# Fitting an Antibody to a Blue-Light Sensor

How does an antibody cover greasy side chains when charged ones sit right beside them? That is the problem posed by this site on a Roseobacteraceae protein of the BLUF family (sensors of blue light using FAD). A helical stretch mixes leucines, methionine and isoleucine with glutamates, while a histidine-bearing loop and a strand with a tyrosine lie nearby. Burying nonpolar surface is generally favorable, but burying a charge without a partner is costly.

Target sequence: MLFQTMYISRSIHPQGHLSDLEIMEIATQTNQGIGITGVLLRDKQRFLQIVEGDKAQIETLLDKIQSDQRHYDVQVLFSRKLTQRNFEDWAMAYAEIEPGVFDQFTELKFSDQLVLEDGLSRIRQHLPATQ

Starting antibody Fv: VH: QVQLVQSGAEVKKPGSSVKVSCKAFGGSFRRFVLSWVRQAPGQGLEWMGRILVRFGTANYAQKFQGRVTLIADKSTNTAYMELSSLRSEDTAVYYCAGILIGPYDYTGPIWGQGTMVTVSS VL: DIQMTQSPSSLSASVGDRVTITCRASQGIEKDLAWYQQKPEKAPKSLIYAADILKSGVPSRFSGSGSGTDFTLTISSLQPEDFATYYCQQDYNAHWTFGGGTKVEIK

Predicted structure:
């Protein structure tokens, strides 16, 4: 069963700290191995991550995310069943964004599917082009 | 083992640009974070910027913002630093220094041999 | 940017001396500090990373200590090959900064 989850959290380190880069590399490797796709957004103090994949694997991943010492105040914003992935091309995409843009995504009305899908489409527009 | 090999010395006129290359051998180029550091004669080390090769994202020191461009070419495992509008105070040795990101034990950056750039009329 | 204040800027010492070099950060950087040795016309050589972890192949007479804002490099018994310039460097965020360097000269 395909599932999607979004969470926010606060990093213990400033943007660009080496631990950010280690997180991205480990997550890319892991996600490729278990069929998870998604995106990690970063501003000066926060992470926003969206992950998509098998429900059992997403639940296991969320447990690991909530116990990770490199961030705190982890808040799951939504979890939902999917029929089609939003970030199929990426084991984990990455973008650094401004706090105002970050807030646009965290303040979405997640119960409105049209608003949510529009918001996810806008997230894709911040990702680097792939070739 | 992993090593970084830089292009040869250059002599440039004021107002021109220079493009220094840094080729990586024996490692996964996509996992590099490559910094560029310069050292004027008799002076200390000065960080110019870095590029995250996997993502193509660069961060620049404010002093060089607008004059320096960092490029990573994954097809040739080569990074480039281009510095424009050269002045005599840009005369320095330019180093690339790389960190491999991933499950490796971190052991400090790997340094290229340096590239002397002389700016004179 | 995080400023790194290194002292002294130079020192004279004899073979066998204990040498201490200090580095202070303008804000807390945890243990995200490295020490380098540089000889004339050579690239810097990594000595210590994460404030106190000795890089493989570096002699045990080198040691580092500190956390937060205050850091120290110690050479317990100076050898002839240790006459060089030493730099500290923070890698706490995206923007590396270096200390001004300490030139260790023969007395």
């Amino acid at each position: 069963m395909l599932f999607q989850t979004m969470y926010i959290s606060r990093s213990i380190h400033p943007q660009g700290h080496l631990s950010d880069l280690e997180i991205m590399e480990i997550a890319t490797q892991t996600n490729q191995g278990i069929g998870i796709t998604g995106v990690l957004l970063r501003d000066k103090q926060r992470f926003l991550q969206i992950v998509e994949g098998d429900k059992a694997q997403i639940e296991t991943l969320l447990d690991k995310i909530q116990s990770d010492q490199r961030h705190y105040d982890v808040q799951v914003l939504f979890s939902r069943k999917l029929t089609q992935r939003n970030f199929e091309d990426w084991a984990m995409a990455y973008a650094e964004i401004e706090p105002g843009v970050f807030d646009q995504f965290t303040e979405l009305k997640f119960s409105d599917q049209l608003v949510l899908e529009d918001g996810l489409s806008r997230i894709r527009q911040h990702l680097p082009a792939t070739q | 083992q992993v090593q970084l090999v830089q292009s040869g010395a250059e002599v440039k006129k004021p107002g021109s640009s220079v493009k220094v290359s840094c080729k990586a051998f024996g490692g996964s180029f996509r996992r590099f974070v490559l910094s560029w550091v310069r050292q004027a004669p008799g002076q200390g080390l000065e960080w110019m910027g870095r590029i995250l090769v996997r993502f193509g994202t660069a961060n620049y020191a404010q002093k060089f913002q607008g004059r320096v461009t960092l490029i990573a070419d994954k097809s040739t495992n080569t990074a480039y630093m281009e510095l424009s509008s050269l002045r005599s105070e840009d005369t320095a040795v330019y180093y690339c220094a790389g960190i491999l990101i991933g499950p490796y034990d971190y052991t400090g950056p790997i340094w290229g041999q340096g590239t002397m750039v002389t700016v004179s009329s | 940017d995080i400023q790194m204040t290194q002292s002294p800027s130079s020192l004279s010492a004899s073979v066998g001396d204990r040498v201490t070099i200090t580095c202070r950060a303008s804000q807390g950087i945890e243990k995200d500090l490295a020490w380098y040795q540089q000889k004339p016309e050579k690239a810097p050589k990594s000595l210590i990373y994460a404030a106190d972890i000795l890089k493989s192949g570096v002699p045990s007479r080198f040691s580092g200590s500190g956390s937060g804002t205050d850091f120290t490099l110690t050479i317990s018994s100076l050898q002839p090959e240790d006459f060089a310039t030493y730099y500290c460097q923070q890698d706490y965020n995206a923007h590396w900064t270096f200390g001004g360097g300490t030139k260790v000269e023969i007395k």

HC and LC mark the binder's heavy and light chains, each numbered sequentially rather than by an antibody convention. Every complex here is a computed model, so every outcome is a prediction, not a measurement.

## 1. HC R50P and Y106L

Q: Would you keep the HC R50P, Y106L mutant or drop it?

A: Drop it; predicted binding suffers badly. In the starting design, HC R50 in CDR-H2 hydrogen-bonds to the backbone of target G16, and HC Y106 in CDR-H3 grazes target L18. The mutant cannot be placed reliably on the target, so its contacts are unknown. Proline cannot donate that hydrogen bond and may distort the binder's backbone, though either substitution could be responsible.

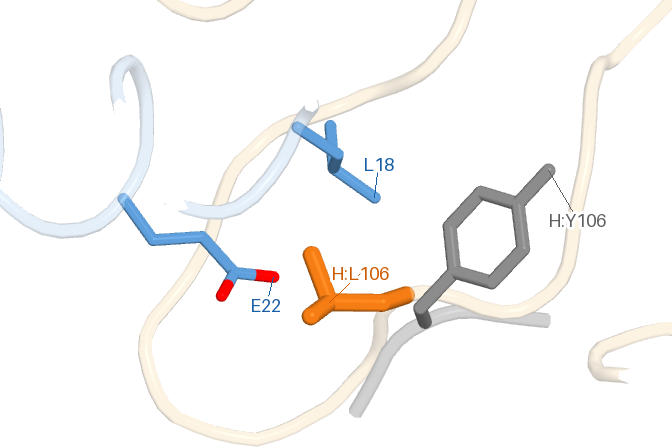
HC Y106L, laid onto the starting design's pose, with the old side chain gray, the new one orange, and target L18 and E22 blue. These views use one predicted model apiece and draw its polar contacts as dashes; the description keeps to bonds found in a majority of the models.

## 2. HC F55Y and G108P

Q: Consider HC F55Y with G108P. Does the pair raise, lower, or preserve binding?

A: It raises predicted binding greatly, and this mutant becomes the running best. HC residue 55 in CDR-H2 rests against target M24 and Y94 with either ring. HC residue 108 in CDR-H3 has no lasting contact before or after. The gains appear elsewhere: HC P103 and Y104 settle onto target I26, and HC R50 onto target G16. Proline may stiffen CDR-H3 in a useful shape, but its effect cannot be separated from the tyrosine's.

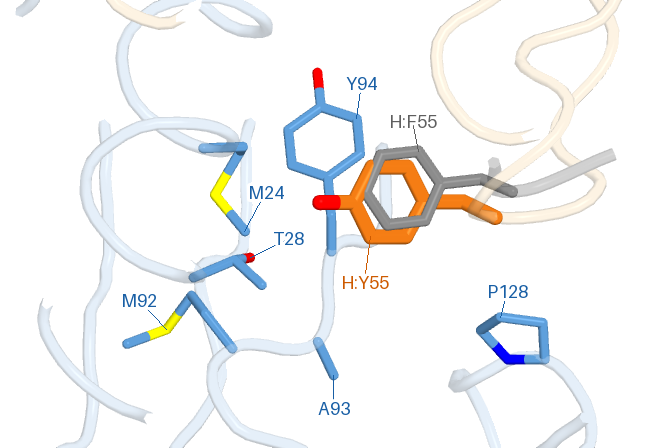
HC F55Y with target M24, Y94 and their neighbors.

## 3. HC T57I and D105G

Q: What happens to binding in the HC T57I, D105G mutant?

A: It likely goes up a lot, and both substitutions carry forward. In CDR-H2, HC T57 only skims target Y94 and E96, whereas isoleucine lies against Y94. In CDR-H3, HC residue 105 keeps its backbone hydrogen bond to target E22. Better nonpolar cover for the ring, removal of a negative charge near the glutamate, or both could explain the gain.

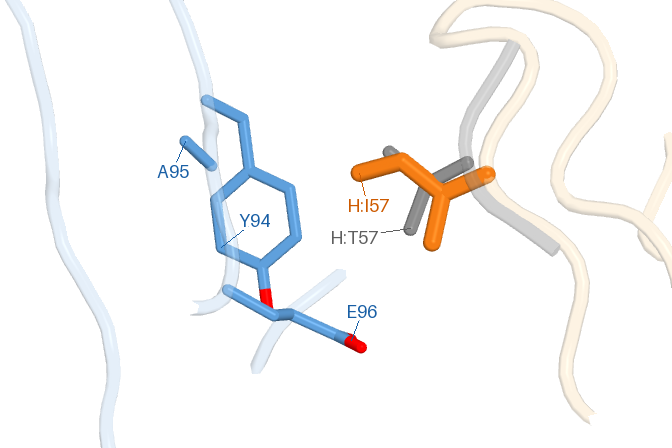
HC T57I with target Y94, A95 and E96.

## 4. HC G105N and LC D32Y

Q: Is this a worse binder than the running best after HC G105N and LC D32Y?

A: Yes, it is predicted to bind far worse, so neither stays. HC N105 loses the backbone hydrogen bond to target E22, and HC P103 comes off target E25. In CDR-L1, LC Y32 keeps a hydrogen bond to target H17 and also leans on it, while LC A94 meets target G16. Perhaps asparagine upsets the shape of CDR-H3, but the bulky tyrosine may share the blame.

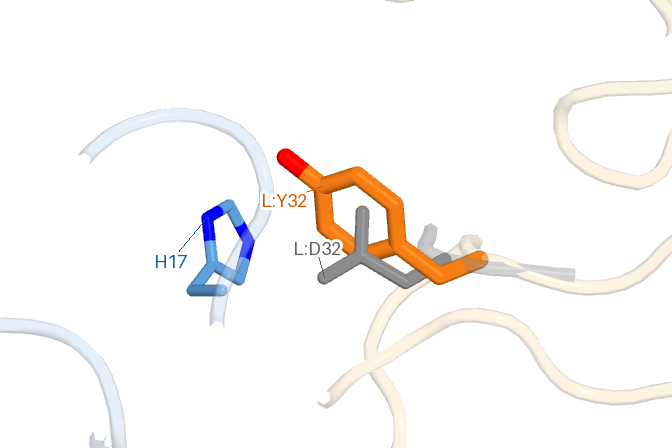
LC D32Y with target H17.

## 5. HC R31K and I101S

Q: Would you keep or drop the HC R31K, I101S mutant?

A: Drop it; computed binding falls sharply. In CDR-H1, HC K31 forms a salt bridge with target E25, where arginine simply rested. In CDR-H3, however, HC I101 spans target L21, E22 and E25, and serine reaches only L21. HC Y104 also leaves target I26, and HC G105 loses its bond to target E22. A small polar residue plausibly leaves the helix poorly covered, though serine is not tested alone.

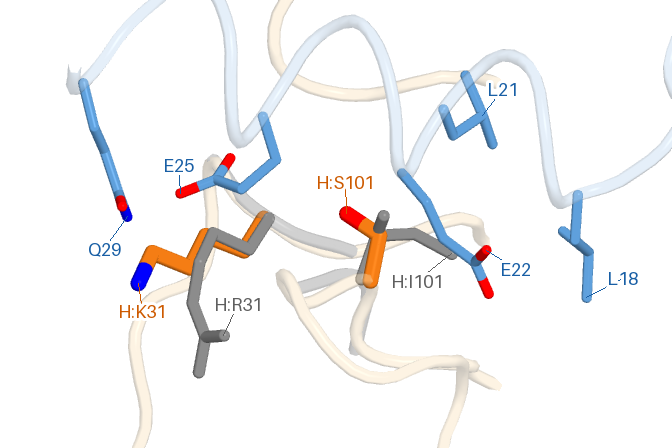
HC I101S and R31K with target L18, L21, E22 and E25.

## 6. HC R30P and N59S

Q: Consider HC R30P with N59S. Is binding raised, lowered, or preserved?

A: Preserved, by prediction, and the running best stands. HC R30 in CDR-H1 brushes target Q131, and HC N59 in CDR-H2 brushes target E96. Neither replacement holds a contact, which suggests these positions are peripheral. The bond from HC G105 to target E22 also disappears, at no evident cost.

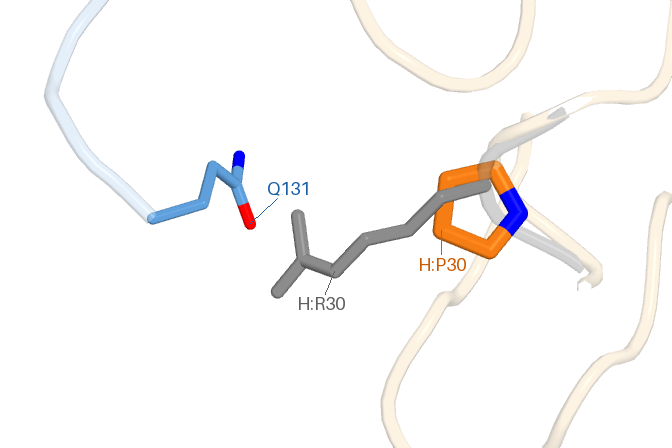
HC R30P with target Q131.

## 7. HC Y55G and G105D

Q: What happens to binding with HC Y55G and G105D?

A: It likely drops steeply, and the mutant is discarded. No dependable arrangement of the complex emerges, so we can reason only from the old contacts. Glycine removes the ring that covers target M24 and Y94, while aspartate returns a negative charge near target E22. Either could do harm.

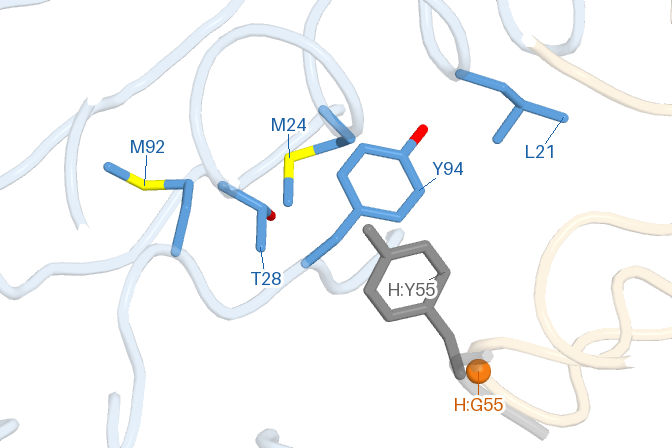
HC Y55G with target L21, M24, Y94 and their neighbors.

## 8. HC P103A and Y104F

Q: Do HC P103A and Y104F make a worse binder than the running best?

A: Yes, modelled binding is weaker, so both are left behind. In CDR-H3, HC P103 lies across target E25 and I26, but alanine retains only I26. HC Y104 also rests on target I26, whereas phenylalanine finds no stable contact. The proline ring, the tyrosine hydroxyl, or both may help seat this loop on the helix.

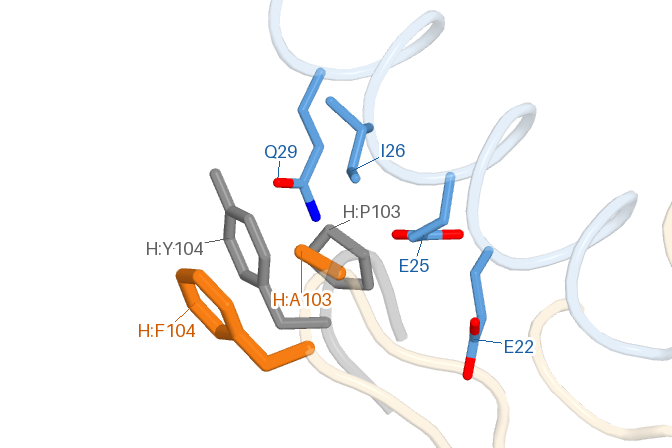
HC P103A and Y104F with target E22, E25, I26 and Q29.

## 9. LC D91I

Q: Would you keep the LC D91I mutant or drop it?

A: Keep it; predicted binding improves, making it the running best. LC residue 91 in CDR-L3 only grazes target L18, before and after. Yet HC I101 now presses against that leucine, while HC R31 leaves target E25 and HC G105 loses its bond to target E22. This lone substitution earns the credit, probably because a nonpolar neighbor suits the leucine better than a carboxylate does.

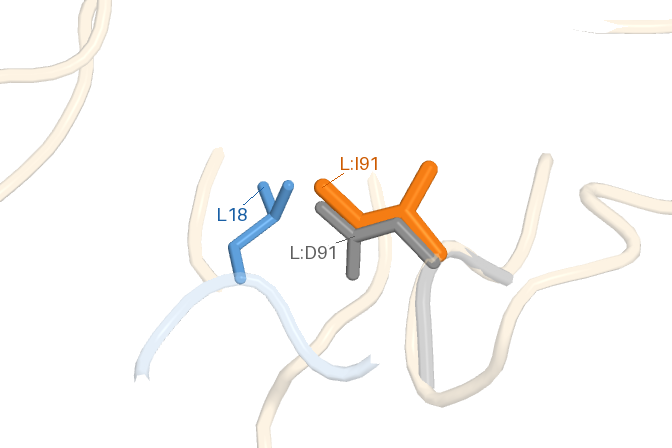
LC D91I with target L18.

## 10. HC L52I

Q: Consider HC L52I. Does it raise, lower, or preserve binding?

A: It preserves predicted binding and is not adopted. Both isomers sit against target L21 from CDR-H2, so the branching seems unimportant. HC R54 gains a contact with target Q131, without apparent benefit.

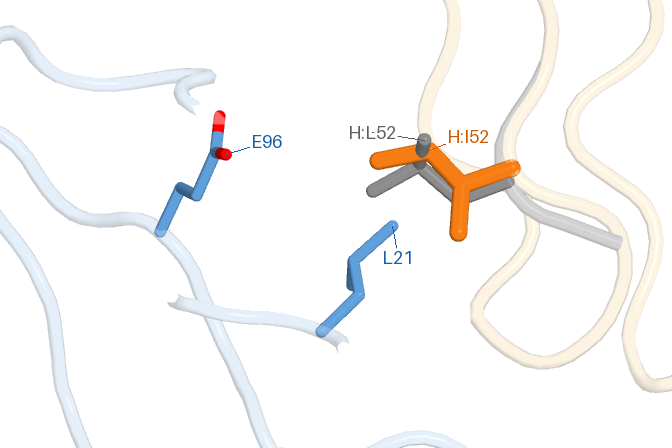
HC L52I with target L21 and E96.

## 11. HC Y55F and LC D32S

Q: What happens to binding in the HC Y55F, LC D32S mutant?

A: It likely stays put, and the running best is unchanged. Either ring at HC 55 covers target L21, M24, Y94 and Q131. LC S32 gives up the hydrogen bond to target H17, while HC R54 gains one to target T28. Unless these effects cancel, the hydroxyl is dispensable, hinting that HC G108P matters more in the second mutant.

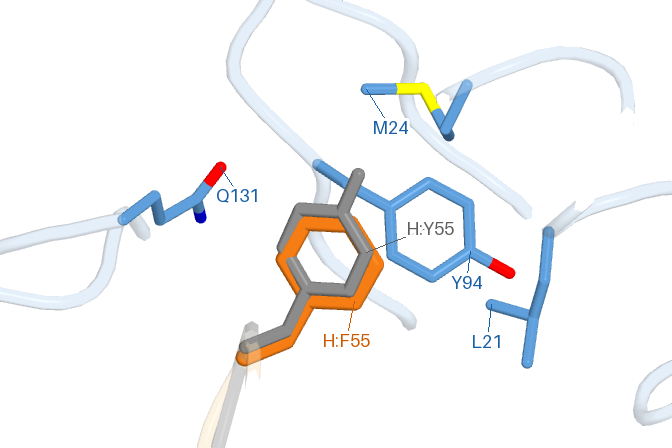
HC Y55F with target L21, M24, Y94 and Q131.

## 12. HC I99V

Q: Is the binder worse than the running best after HC I99V?

A: No, it is expected to bind about the same, and isoleucine stays. At the base of CDR-H3, both side chains only skim target L18, so the missing methyl group presumably contributes little.

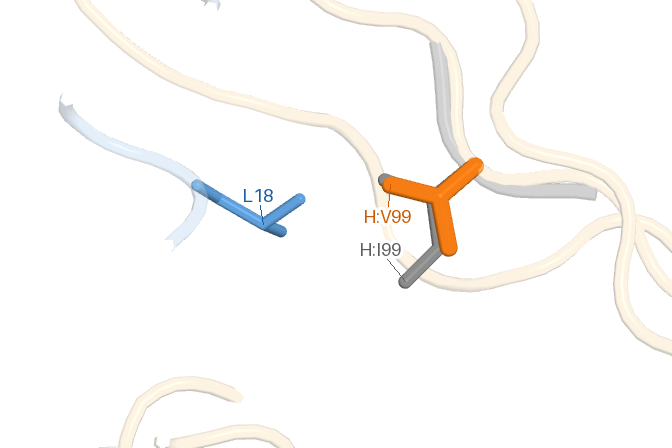
HC I99V with target L18.

## 13. HC I101V

Q: Would you keep or drop HC I101V?

A: Either way; predicted binding hardly shifts, and the running best keeps isoleucine. Valine holds on to target L21 and E22 but no longer presses on L18. Set beside the serine mutant, this suggests that nonpolar character matters more here than exact length.

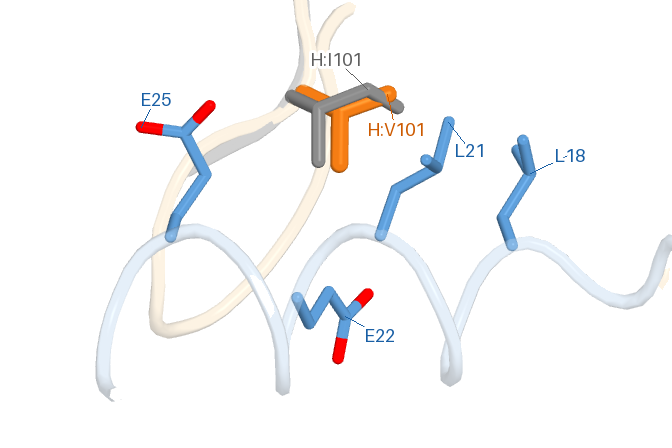
HC I101V with target L18, L21, E22 and E25.

## 14. LC Y92F

Q: Consider LC Y92F. Does binding rise, fall, or hold?

A: Computed binding holds, and the substitution is not carried forward. This CDR-L3 ring still lies against target P14 and H17, and now meets H13 too. The ring, rather than its hydroxyl, appears to do the work.

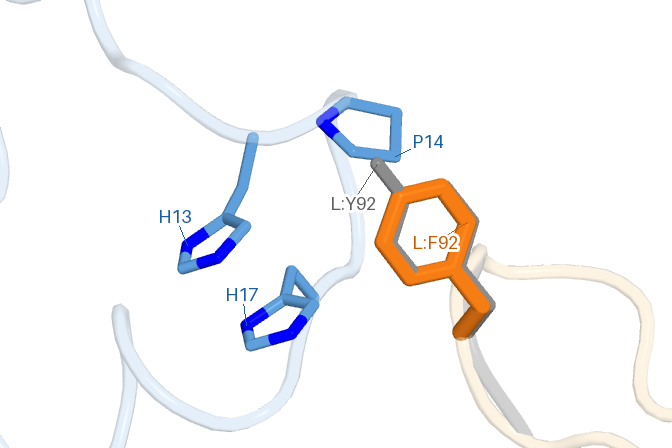
LC Y92F with target H13, P14 and H17.

## 15. HC V33T and G102P

Q: What happens to binding with HC V33T and G102P?

A: It likely goes far down, and neither is kept. In CDR-H1, HC V33 lightly touches target L18 and L21, and threonine only L21. In CDR-H3, HC residue 102 skims target E22 and E25 either way. These local contacts explain little. Elsewhere, HC R50 loosens from target G16, and HC Y55 from target L21 and Q131, so either substitution may be shifting the whole fit.

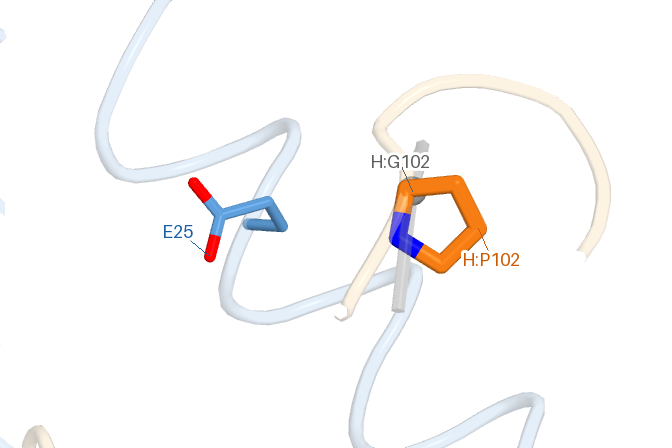
HC G102P with target E25.

## What this target wants

The best design overall is the ninth mutant, carrying HC F55Y, T57I, D105G and G108P with LC D91I. It is predicted to bind far better than the start, with a confidently modelled interface.

Final sequence: VH: QVQLVQSGAEVKKPGSSVKVSCKAFGGSFRRFVLSWVRQAPGQGLEWMGRILVRYGIANYAQKFQGRVTLIADKSTNTAYMELSSLRSEDTAVYYCAGILIGPYGYTPPIWGQGTMVTVSS VL: DIQMTQSPSSLSASVGDRVTITCRASQGIEKDLAWYQQKPEKAPKSLIYAADILKSGVPSRFSGSGSGTDFTLTISSLQPEDFATYYCQQIYNAHWTFGGGTKVEIK

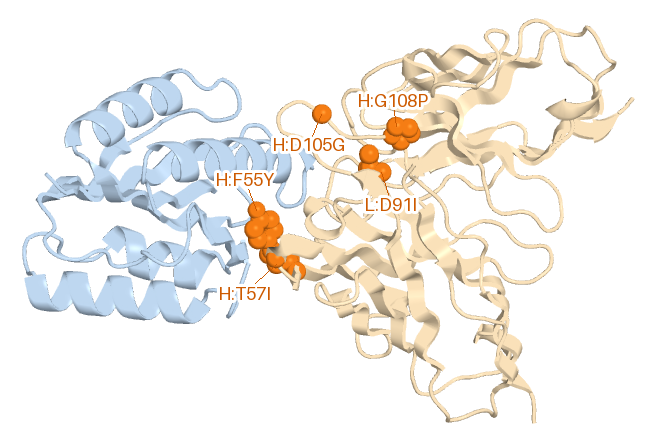
The final complex, with the target pale blue, the binder pale orange, and side chains that differ from the start as orange spheres.

The predictions favor a nonpolar center. That means branched aliphatic residues at HC 52 and 101 against target L21, an aromatic ring at HC 55 over target M24 and Y94, and isoleucine rather than aspartate at LC 91. The last lies near target L18, which HC Y106 and LC W96 also cover. HC I57 against target Y94, and HC G105 and P108 in CDR-H3, are favored too, though only as members of pairs. HC P103 and Y104 are best retained over target I26.

Around this center, the favored design pairs HC R54 with target E25, HC R50 with the backbone of target G16, and LC E30 and D32 with target H13 and H17, although the LC D32 bond appears dispensable. Either tyrosine or phenylalanine at LC 92 suits target P14 and H17.

The predictions disfavor mutants that strip the ring from HC 55, put serine at HC 101, replace HC G105 with asparagine or aspartate, or place proline at HC 50 or 102. Each of those warnings comes from a double substitution, so its partner may share the responsibility.